# Side-chain changes in a minibinder against a GCN5-related N-acetyltransferase

The target is a GCN5-related N-acetyltransferase from Verrucomicrobiota.

Target sequence: MQQKITFRLGGRISDAKDIERIMRSSGFFEEVSSEIECALDDLNEHLKNSSGTYLFAEIENRVVGYVSFDSVPCSDSAFEFEWIAVDNGLRGMGIGKKLMEKSFEIMRSQGGRKAFLQTSGRPQYLPTRKFYEKCGFRHEATLEDYYVVGDPCFFYSILL

Starting binder: SGGLSELAVIRAARADPEIQALKEKLMKTNPGEVRRFMHLVRKIVKRVLKEGKSYEELEALLDELIEKLKAEDEDMREYQQAIKGKALDLYAQ

The two are predicted to dock like this:
């Protein structure tokens, strides 16, 4: 049985419920509410002002993952990812890698030189950090206690 | 836009002992609120820089954010105003 992954550029109002569902699938309950609020605030800004680039992955018209990114202001063609999330129950289908590859294509078409992302350095995010490394990202810096005490921020980059 | 950037706001806040004391207290009791506020401030700063918005537009966006959040905690309200002040000062450089 083939499951076809399709991709959609641009957000919709209905994506809010899917983003919340996907983010809750991670199981990180203590911080999930504030992260969901931030992700939904960002989606609302995108819907209102066309801010950022949103790319959604779908199977049979159901959103199963997404990414958002934008250019870094006042930079020499740098981009940064803001959100990258894939339904935890569908991990292993290559959804995240395909989202990243399509994002790099878009960034390159706009003259992008380098892309950045930041993520938690806590042990529960180790699989996430390993995923970025497999996508070709390099760990460039760590800012201790960036999010909260004991939660460092890992900065990653990739040449486009 | 002078000295404004996301990093500059963070650095200016870290250099201010009163702001850091507020942040330390708030991170023990209201960490989600602090994270959400600073996330939204970062988004506003990026938008202002990307779109070339004025000082007055930056001020209005920050005022709108603070009003929308309606923080009940006095320390949180003080923290929000202090961060707004740093962002405006940096823009004016």

Every structure here, and every verdict on whether binding rises, falls or holds, is computed rather than measured.

## Arginine 11 to alanine, glutamate 74 to proline

Q: Our template, the best design so far, is the starting binder. Neither its Arg11 (helix 1) nor its Glu74 (helix 5) keeps contact with the target. Is this variant better, worse or equivalent?

A: Equivalent, by prediction, so the template stays. Neither replacement engages the target, and binder Arg35 loses its salt bridge to target Glu31 at no evident cost.

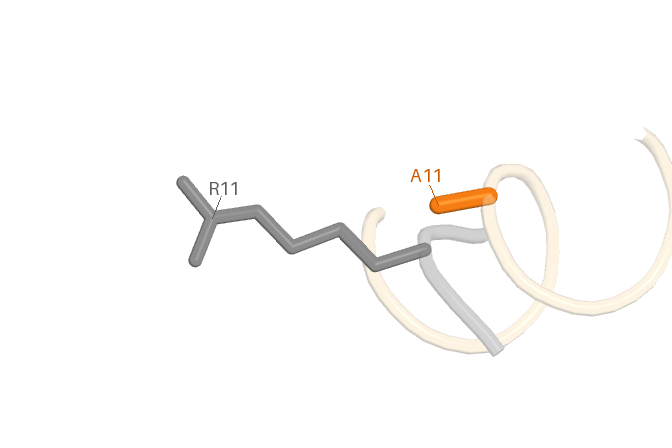
Arginine 11 to alanine, old side chain gray and new orange, with no target residue (blue in these close-ups) near enough to draw. The close-ups each come from a single predicted structure, whose polar contacts are dashed; only those that persist from model to model count as bonds in the text.

## Lysine 43 to glutamate, leucine 49 to tryptophan

Q: On binder helix 3, Lys43 lies against target Asp42, and Leu49 against target Pro73. What do these changes do to binding?

A: They sharply erode predicted binding, and the variant cannot be placed reliably. An acid facing an aspartate may be repelled, or the bulky tryptophan may not fit.

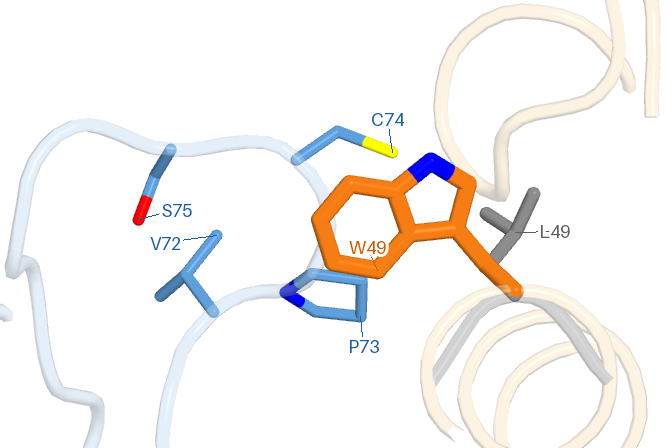
Leucine 49 to tryptophan, overlaid on the template's pose, with target Val72, Pro73, Cys74 and Ser75.

## Isoleucine 10 to valine, arginine 14 to leucine, proline 31 to glutamate, lysine 43 to glutamate

Q: On binder helix 1, Ile10 rests on target Tyr146, and Arg14 grazes target Glu144 and Tyr146. On helix 3, Pro31 has no lasting partner, and Lys43 meets target Asp42. Does this variant bind more tightly?

A: No, predicted binding is weaker. Val10 keeps its contact and Leu14 grazes target Asp145, but binder Glu31 sits near the target's own Glu31, and Glu43 near target Asp42 and Glu82. Repulsion between acids is a likely cause.

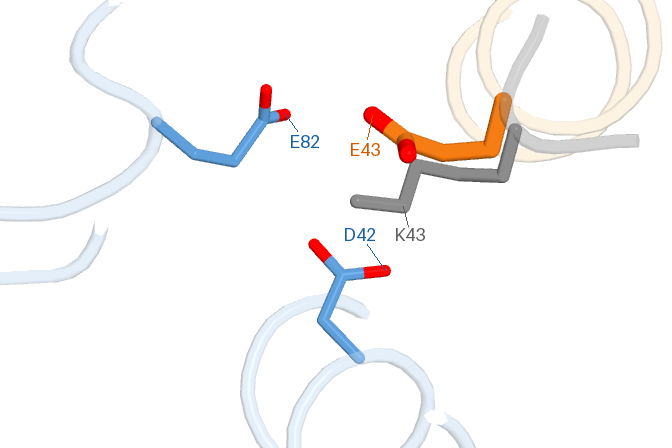
Lysine 43 to glutamate, with target Asp42 and Glu82.

## Proline 31 to glutamate, arginine 36 to methionine, leucine 40 to valine, arginine 42 to glutamine

Q: Along binder helix 3, Pro31 is unengaged, Arg36 touches target Glu37 and Cys38 and forms a salt bridge with target Asp41, Leu40 touches that same aspartate, and Arg42 brushes target Glu80 and Gln118. Keep, cut or indifferent?

A: Cut; modelled binding worsens greatly, with no dependable placement. Methionine cannot form a salt bridge, which may contribute.

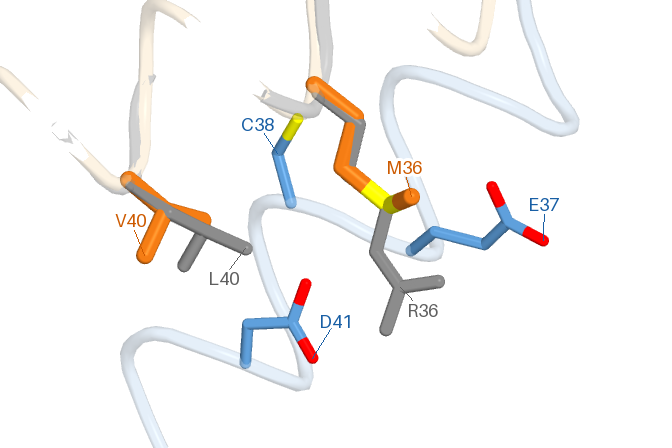
Arginine 36 to methionine and leucine 40 to valine, overlaid on the template's pose, with target Glu37, Cys38 and Asp41.

## Lysine 23 to phenylalanine, methionine 27 to glutamine, arginine 42 to glutamate, glutamate 78 to alanine

Q: Binder Met27 (helix 2) rests on target Val148, and Arg42 brushes target Glu80 and Gln118. Binder Lys23 (helix 2) and Glu78 (helix 5) make no lasting contact. Better, worse or equivalent?

A: A better predicted binder, so all four changes enter the template. Phe23 grazes target Tyr147, Gln27 still meets target Val148, and Glu42 and Ala78 are unengaged. An aromatic ring may suit this nonpolar stretch of target loop, but no single change can be credited.

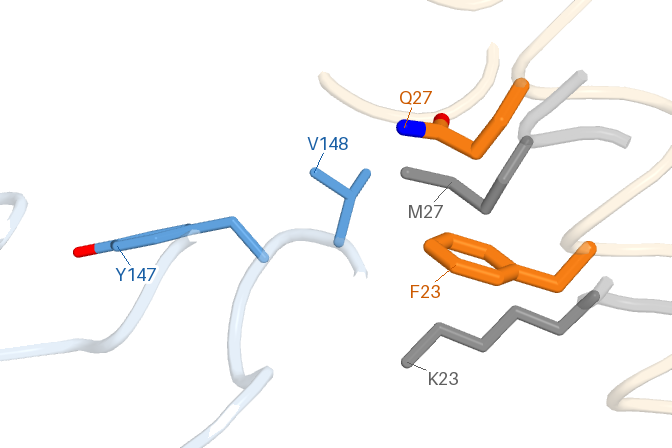
Methionine 27 to glutamine and lysine 23 to phenylalanine, with target Tyr147 and Val148.

## Isoleucine 10 to tyrosine, arginine 11 to glutamate, arginine 36 to tryptophan, histidine 39 to phenylalanine

Q: Binder Ile10 meets target Tyr146, Arg11 is free, and Arg36 pairs with target Asp41. His39, on helix 3, sits against target Cys38 and hydrogen-bonds to target Asp42. How does binding respond?

A: It is predicted to fall steeply, and the binder's position becomes uncertain. The new rings on helix 3 probably sacrifice both the salt bridge and the hydrogen bond.

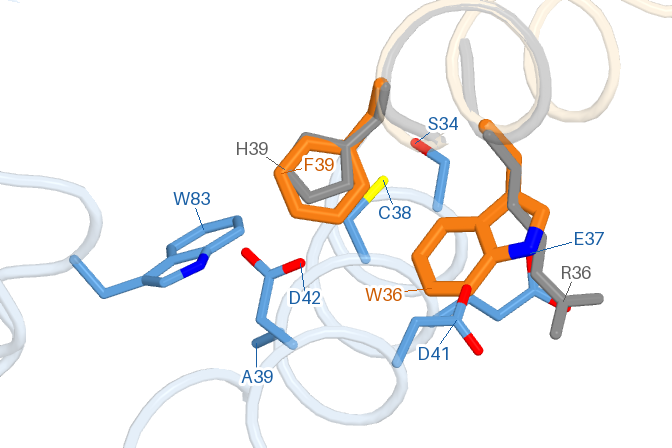
Arginine 36 to tryptophan and histidine 39 to phenylalanine, overlaid on the template's pose, near target Glu37, Cys38, Asp41 and Asp42.

## Leucine 7 to methionine, arginine 11 to lysine, arginine 35 to glutamate, arginine 36 to asparagine

Q: Binder Leu7 (helix 1) skims target Leu143 and Tyr146, while Arg11 is free. Binder Arg35 and Arg36 pair with target Glu35 and Asp41, respectively. Is binding tighter than the template's?

A: No, it is computed to be far weaker, without a credible bound arrangement. Removing positive charges opposite an acidic target helix is a plausible reason.

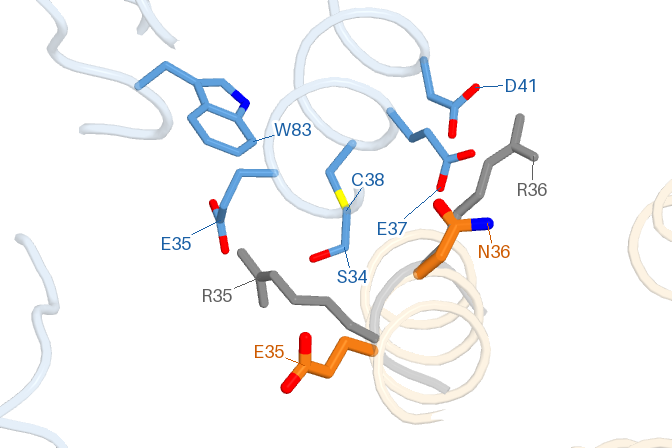
Arginine 35 to glutamate and arginine 36 to asparagine, overlaid on the template's pose, near target Ser34, Glu35, Glu37 and Asp41.

## Glycine 32 to histidine, histidine 39 to leucine, lysine 43 to arginine, lysine 46 to arginine

Q: On binder helix 3, Gly32 skims target Ser34, His39 and Lys43 share target Asp42, and Lys46 touches target Pro73 while pairing with target Glu80. Keep, cut or indifferent?

A: Cut; expected binding is much worse, and the placement is unreliable. Both positive charges survive, so losing histidine's hydrogen bond or adding bulk may be responsible.

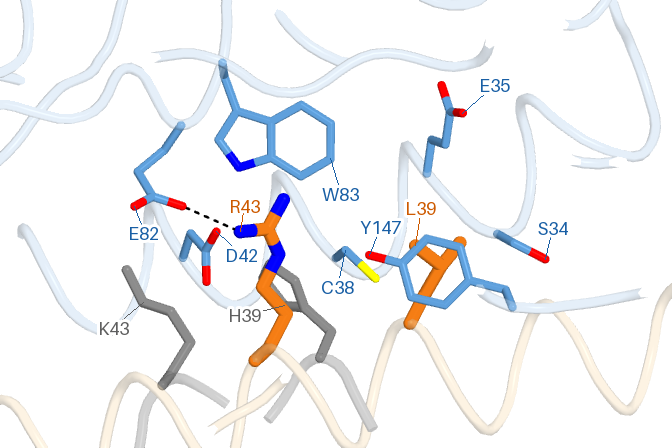
Lysine 43 to arginine and histidine 39 to leucine, near target Cys38, Asp42, Glu82 and Trp83.

## Arginine 14 to isoleucine, lysine 50 to tyrosine

Q: Binder Arg14 now hydrogen-bonds to the backbone of target Asp145. Lys50, on helix 3, pairs with target Asp70 and hydrogen-bonds to target Ser71. Better, worse or equivalent?

A: A worse predicted binder. Ile14 only grazes target Asp145, Tyr50 leans on target Pro73, and binder Arg47 loses its salt bridge to target Glu45. Packing apparently fails to repay the lost polar bonds.

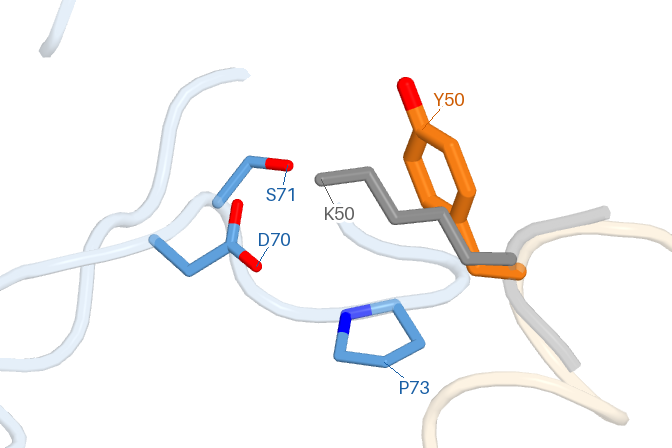
Lysine 50 to tyrosine, with target Asp70, Ser71 and Pro73.

## Arginine 11 to tryptophan, arginine 14 to asparagine, lysine 43 to tyrosine, arginine 47 to tyrosine

Q: Binder Arg11 is free, Arg14 holds the backbone of target Asp145, Lys43 meets target Asp42, and Arg47 (helix 3) pairs with target Glu45. What happens to binding?

A: It erodes badly in the prediction, leaving no trustworthy complex. The tyrosines remove charge facing target acids, and asparagine may be too short to reach the loop.

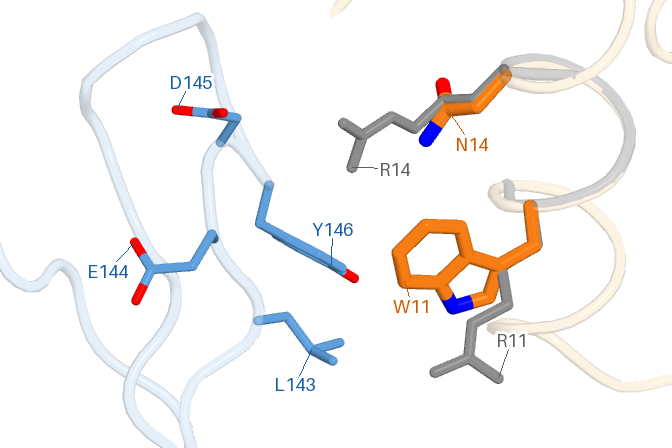
Arginine 14 to asparagine and arginine 11 to tryptophan, overlaid on the template's pose, with target Leu143 through Tyr146.

## Glutamate 6 to phenylalanine, lysine 86 to valine

Q: Binder Glu6 (helix 1) lies near another acid, target Glu80, while Lys86 (helix 5) has no regular partner. Does this variant bind more tightly?

A: No, predicted binding is essentially unchanged, and the template stays. Phe6 brushes target Tyr146, and binder Leu7 and Arg14 gain packing against target Tyr146 and Asp145, respectively. The contacts do not explain why this brings no gain.

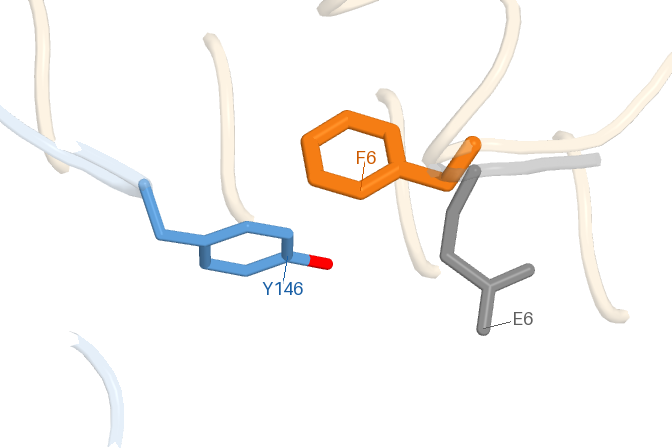
Glutamate 6 to phenylalanine, with target Tyr146.

## Glutamate 6 to phenylalanine, leucine 40 to glycine

Q: Binder Glu6 is still near target Glu80, and Leu40 presses against target Asp41. Keep, cut or indifferent?

A: Keep; predicted binding improves greatly, and both changes enter the template. Phe6 again brushes target Tyr146, while Gly40 makes no lasting contact. Elsewhere, binder Phe23 settles onto target Val148, and Lys68 (helix 4) gains a salt bridge to target Asp41.

Since Phe6 brings no gain alongside Val86, the evidence leans toward Gly40, alone or together with Phe6. Removing a greasy side chain beside the aspartate may let the lysine reach it.

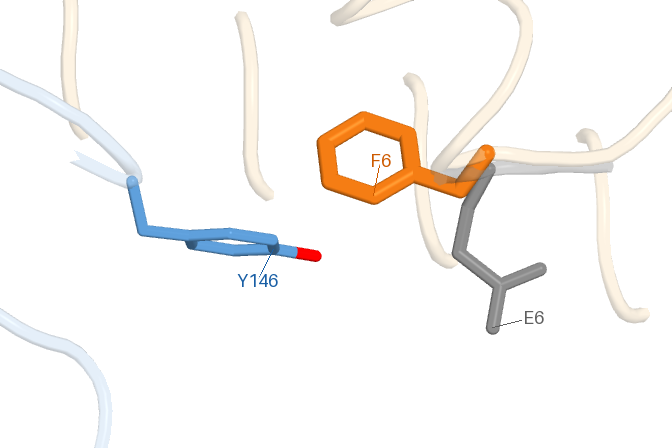
Glutamate 6 to phenylalanine in this variant, with target Tyr146.

## Arginine 14 to serine, lysine 68 to tyrosine

Q: Binder Arg14 hydrogen-bonds to the backbone of target Asp145 and Tyr146, and Lys68 pairs with target Asp41. Better, worse or equivalent?

A: Worse, as modelled. Ser14 loses hold of the loop, and binder Phe23 no longer packs against target Val148. Tyr68 touches and hydrogen-bonds to target Asp41, but lacks a charge. Lost reach, lost charge or both could account for the decline.

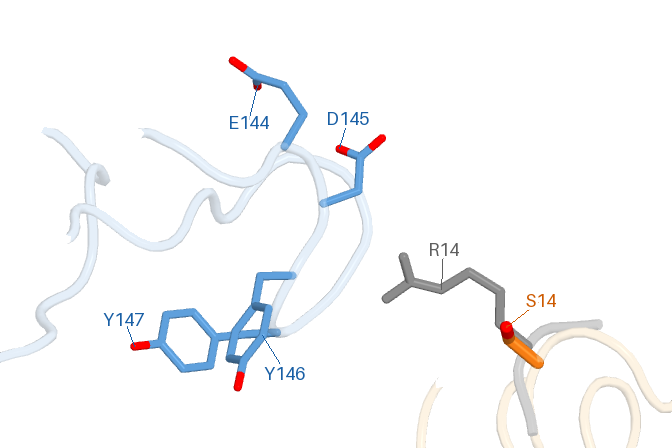
Arginine 14 to serine, with target Glu144 through Tyr147.

## Lysine 43 to isoleucine, arginine 47 to tyrosine

Q: A helical turn apart, binder Lys43 meets target Asp42 and Arg47 pairs with target Glu45. How do these changes affect binding?

A: They severely weaken computed binding, and no convincing placement emerges. Neither replacement is acidic, which suggests that this patch needs positive partners and that avoiding repulsion is not enough.

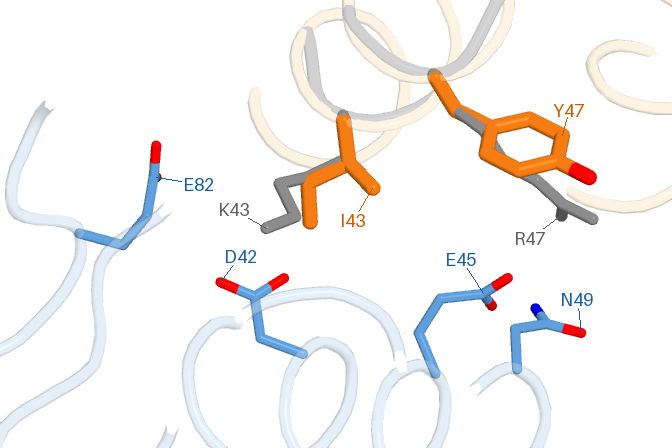
Lysine 43 to isoleucine and arginine 47 to tyrosine, overlaid on the template's pose, with target Asp42, Glu45, Asn49 and Glu82.

## Arginine 35 to lysine, arginine 36 to tyrosine, glutamate 42 to tyrosine, leucine 49 to methionine

Q: Binder Arg35 and Arg36 pair with target Glu35 and Asp41. Binder Glu42 skims target Gln118, and Leu49 rests on target Pro73. Is binding tighter than the template's?

A: No, it is predicted to be far weaker. Yet Lys35 keeps its salt bridge, Met49 keeps its packing, and binder Tyr36 and Tyr42 hydrogen-bond to target Asp41 and Glu80, respectively. Losing Arg36's charge may matter, but the contacts do not readily explain so large a drop.

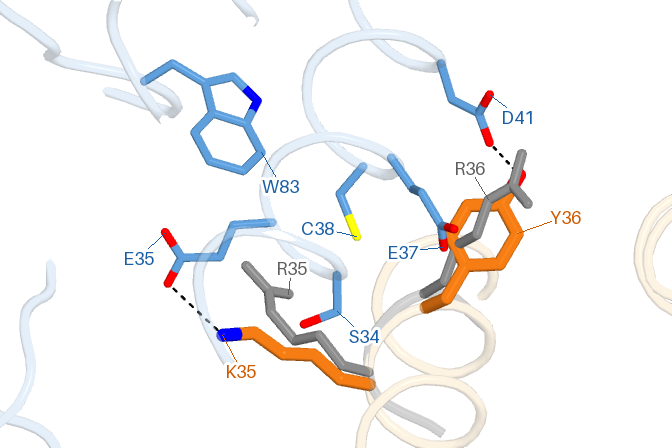
Arginine 36 to tyrosine and arginine 35 to lysine, near target Glu35, Glu37, Cys38 and Asp41.

## Phenylalanine 6 to leucine, isoleucine 10 to phenylalanine, arginine 36 to methionine, lysine 43 to methionine

Q: Binder Phe6 and Ile10 lightly touch target Tyr146, Arg36 pairs with target Asp41, and Lys43 meets target Asp42. Keep, cut or indifferent?

A: Cut; modelled binding drops heavily, and the bound position is unresolved. Methionine offers length without charge, probably a poor trade opposite aspartates.

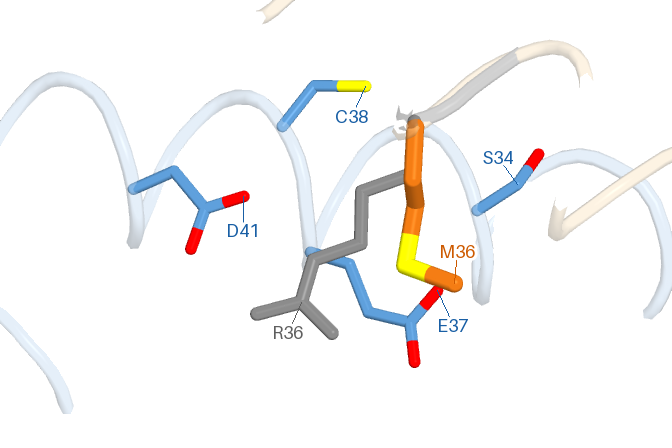
Arginine 36 to methionine, overlaid on the template's pose, with target Ser34, Glu37, Cys38 and Asp41.

## Leucine 7 to histidine, arginine 47 to tyrosine

Q: Binder Leu7 lies against target Tyr146, and Arg47 pairs with target Glu45. Better, worse or equivalent?

A: A worse predicted binder. His7 still meets target Tyr146, but Tyr47 finds no stable partner. The missing salt bridge is the likelier cause, although the more polar histidine may contribute.

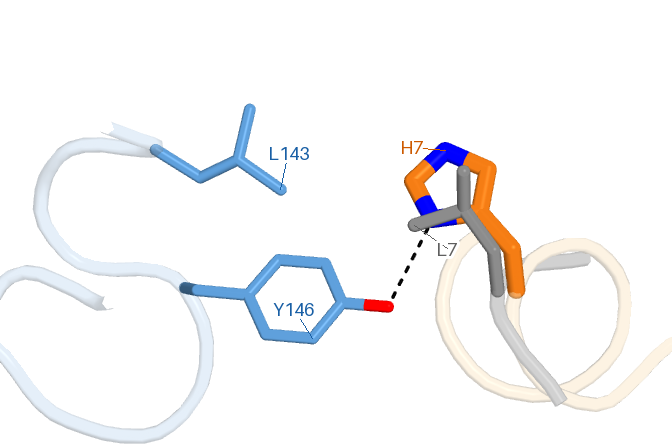
Leucine 7 to histidine, with target Leu143 and Tyr146.

## Arginine 14 to glutamate, phenylalanine 23 to leucine, histidine 39 to glycine, lysine 46 to glycine

Q: Binder Arg14 and Phe23 hold the target loop spanning Asp145 to Val148. Binder His39 hydrogen-bonds to target Asp42, and Lys46 pairs with target Glu80. What becomes of binding?

A: It is expected to suffer greatly, and the variant has no clear place on the target. The glycines remove contacting side chains and may loosen helix 3, while glutamate cannot donate arginine's hydrogen bonds.

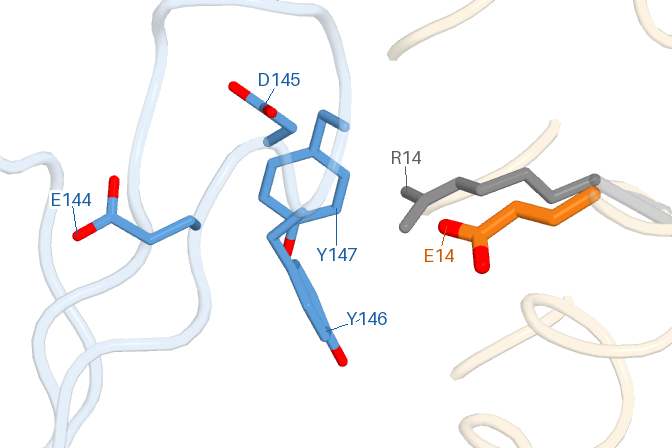
Arginine 14 to glutamate, overlaid on the template's pose, with target Glu144 through Tyr147.

## What this target wants from a binder

The best design, predicted to bind far better than the start and with a confidently modelled interface, carries glutamate 6 to phenylalanine, lysine 23 to phenylalanine, methionine 27 to glutamine, leucine 40 to glycine, arginine 42 to glutamate and glutamate 78 to alanine.

Final binder: SGGLSFLAVIRAARADPEIQALFEKLQKTNPGEVRRFMHGVEKIVKRVLKEGKSYEELEALLDELIEKLKAEDEDMRAYQQAIKGKALDLYAQ

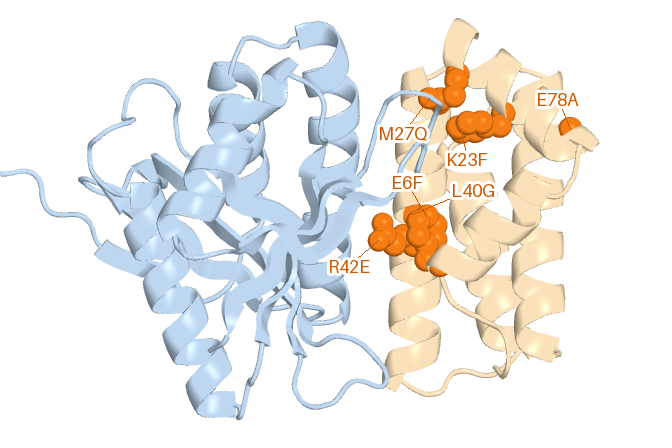
The final complex, target pale blue and binder pale orange, with side chains that differ from the start as orange spheres.

The predictions favor a positive face on binder helix 3. Its Arg35, Arg36, Lys46, Arg47 and Lys50 pair with target Glu35, Asp41, Glu80, Glu45 and Asp70, respectively. Binder Lys43 and the hydrogen-bonding His39 meet target Asp42, while nonpolar Leu49 covers target Pro73. Glycine at binder position 40 appears to make room for Lys68 to reach target Asp41.

At the target loop from Asp145 to Val148, they favor a long hydrogen-bond donor, binder Arg14, with packing from binder Leu7, Phe23 and Gln27.

Because the changes come in groups, individual roles remain inferences. The predictions nonetheless argue against shortening binder Arg14, replacing His39 with a nonpolar residue, or trading the binder's acid-facing lysines and arginines for neutral or acidic side chains wherever they make firm contact.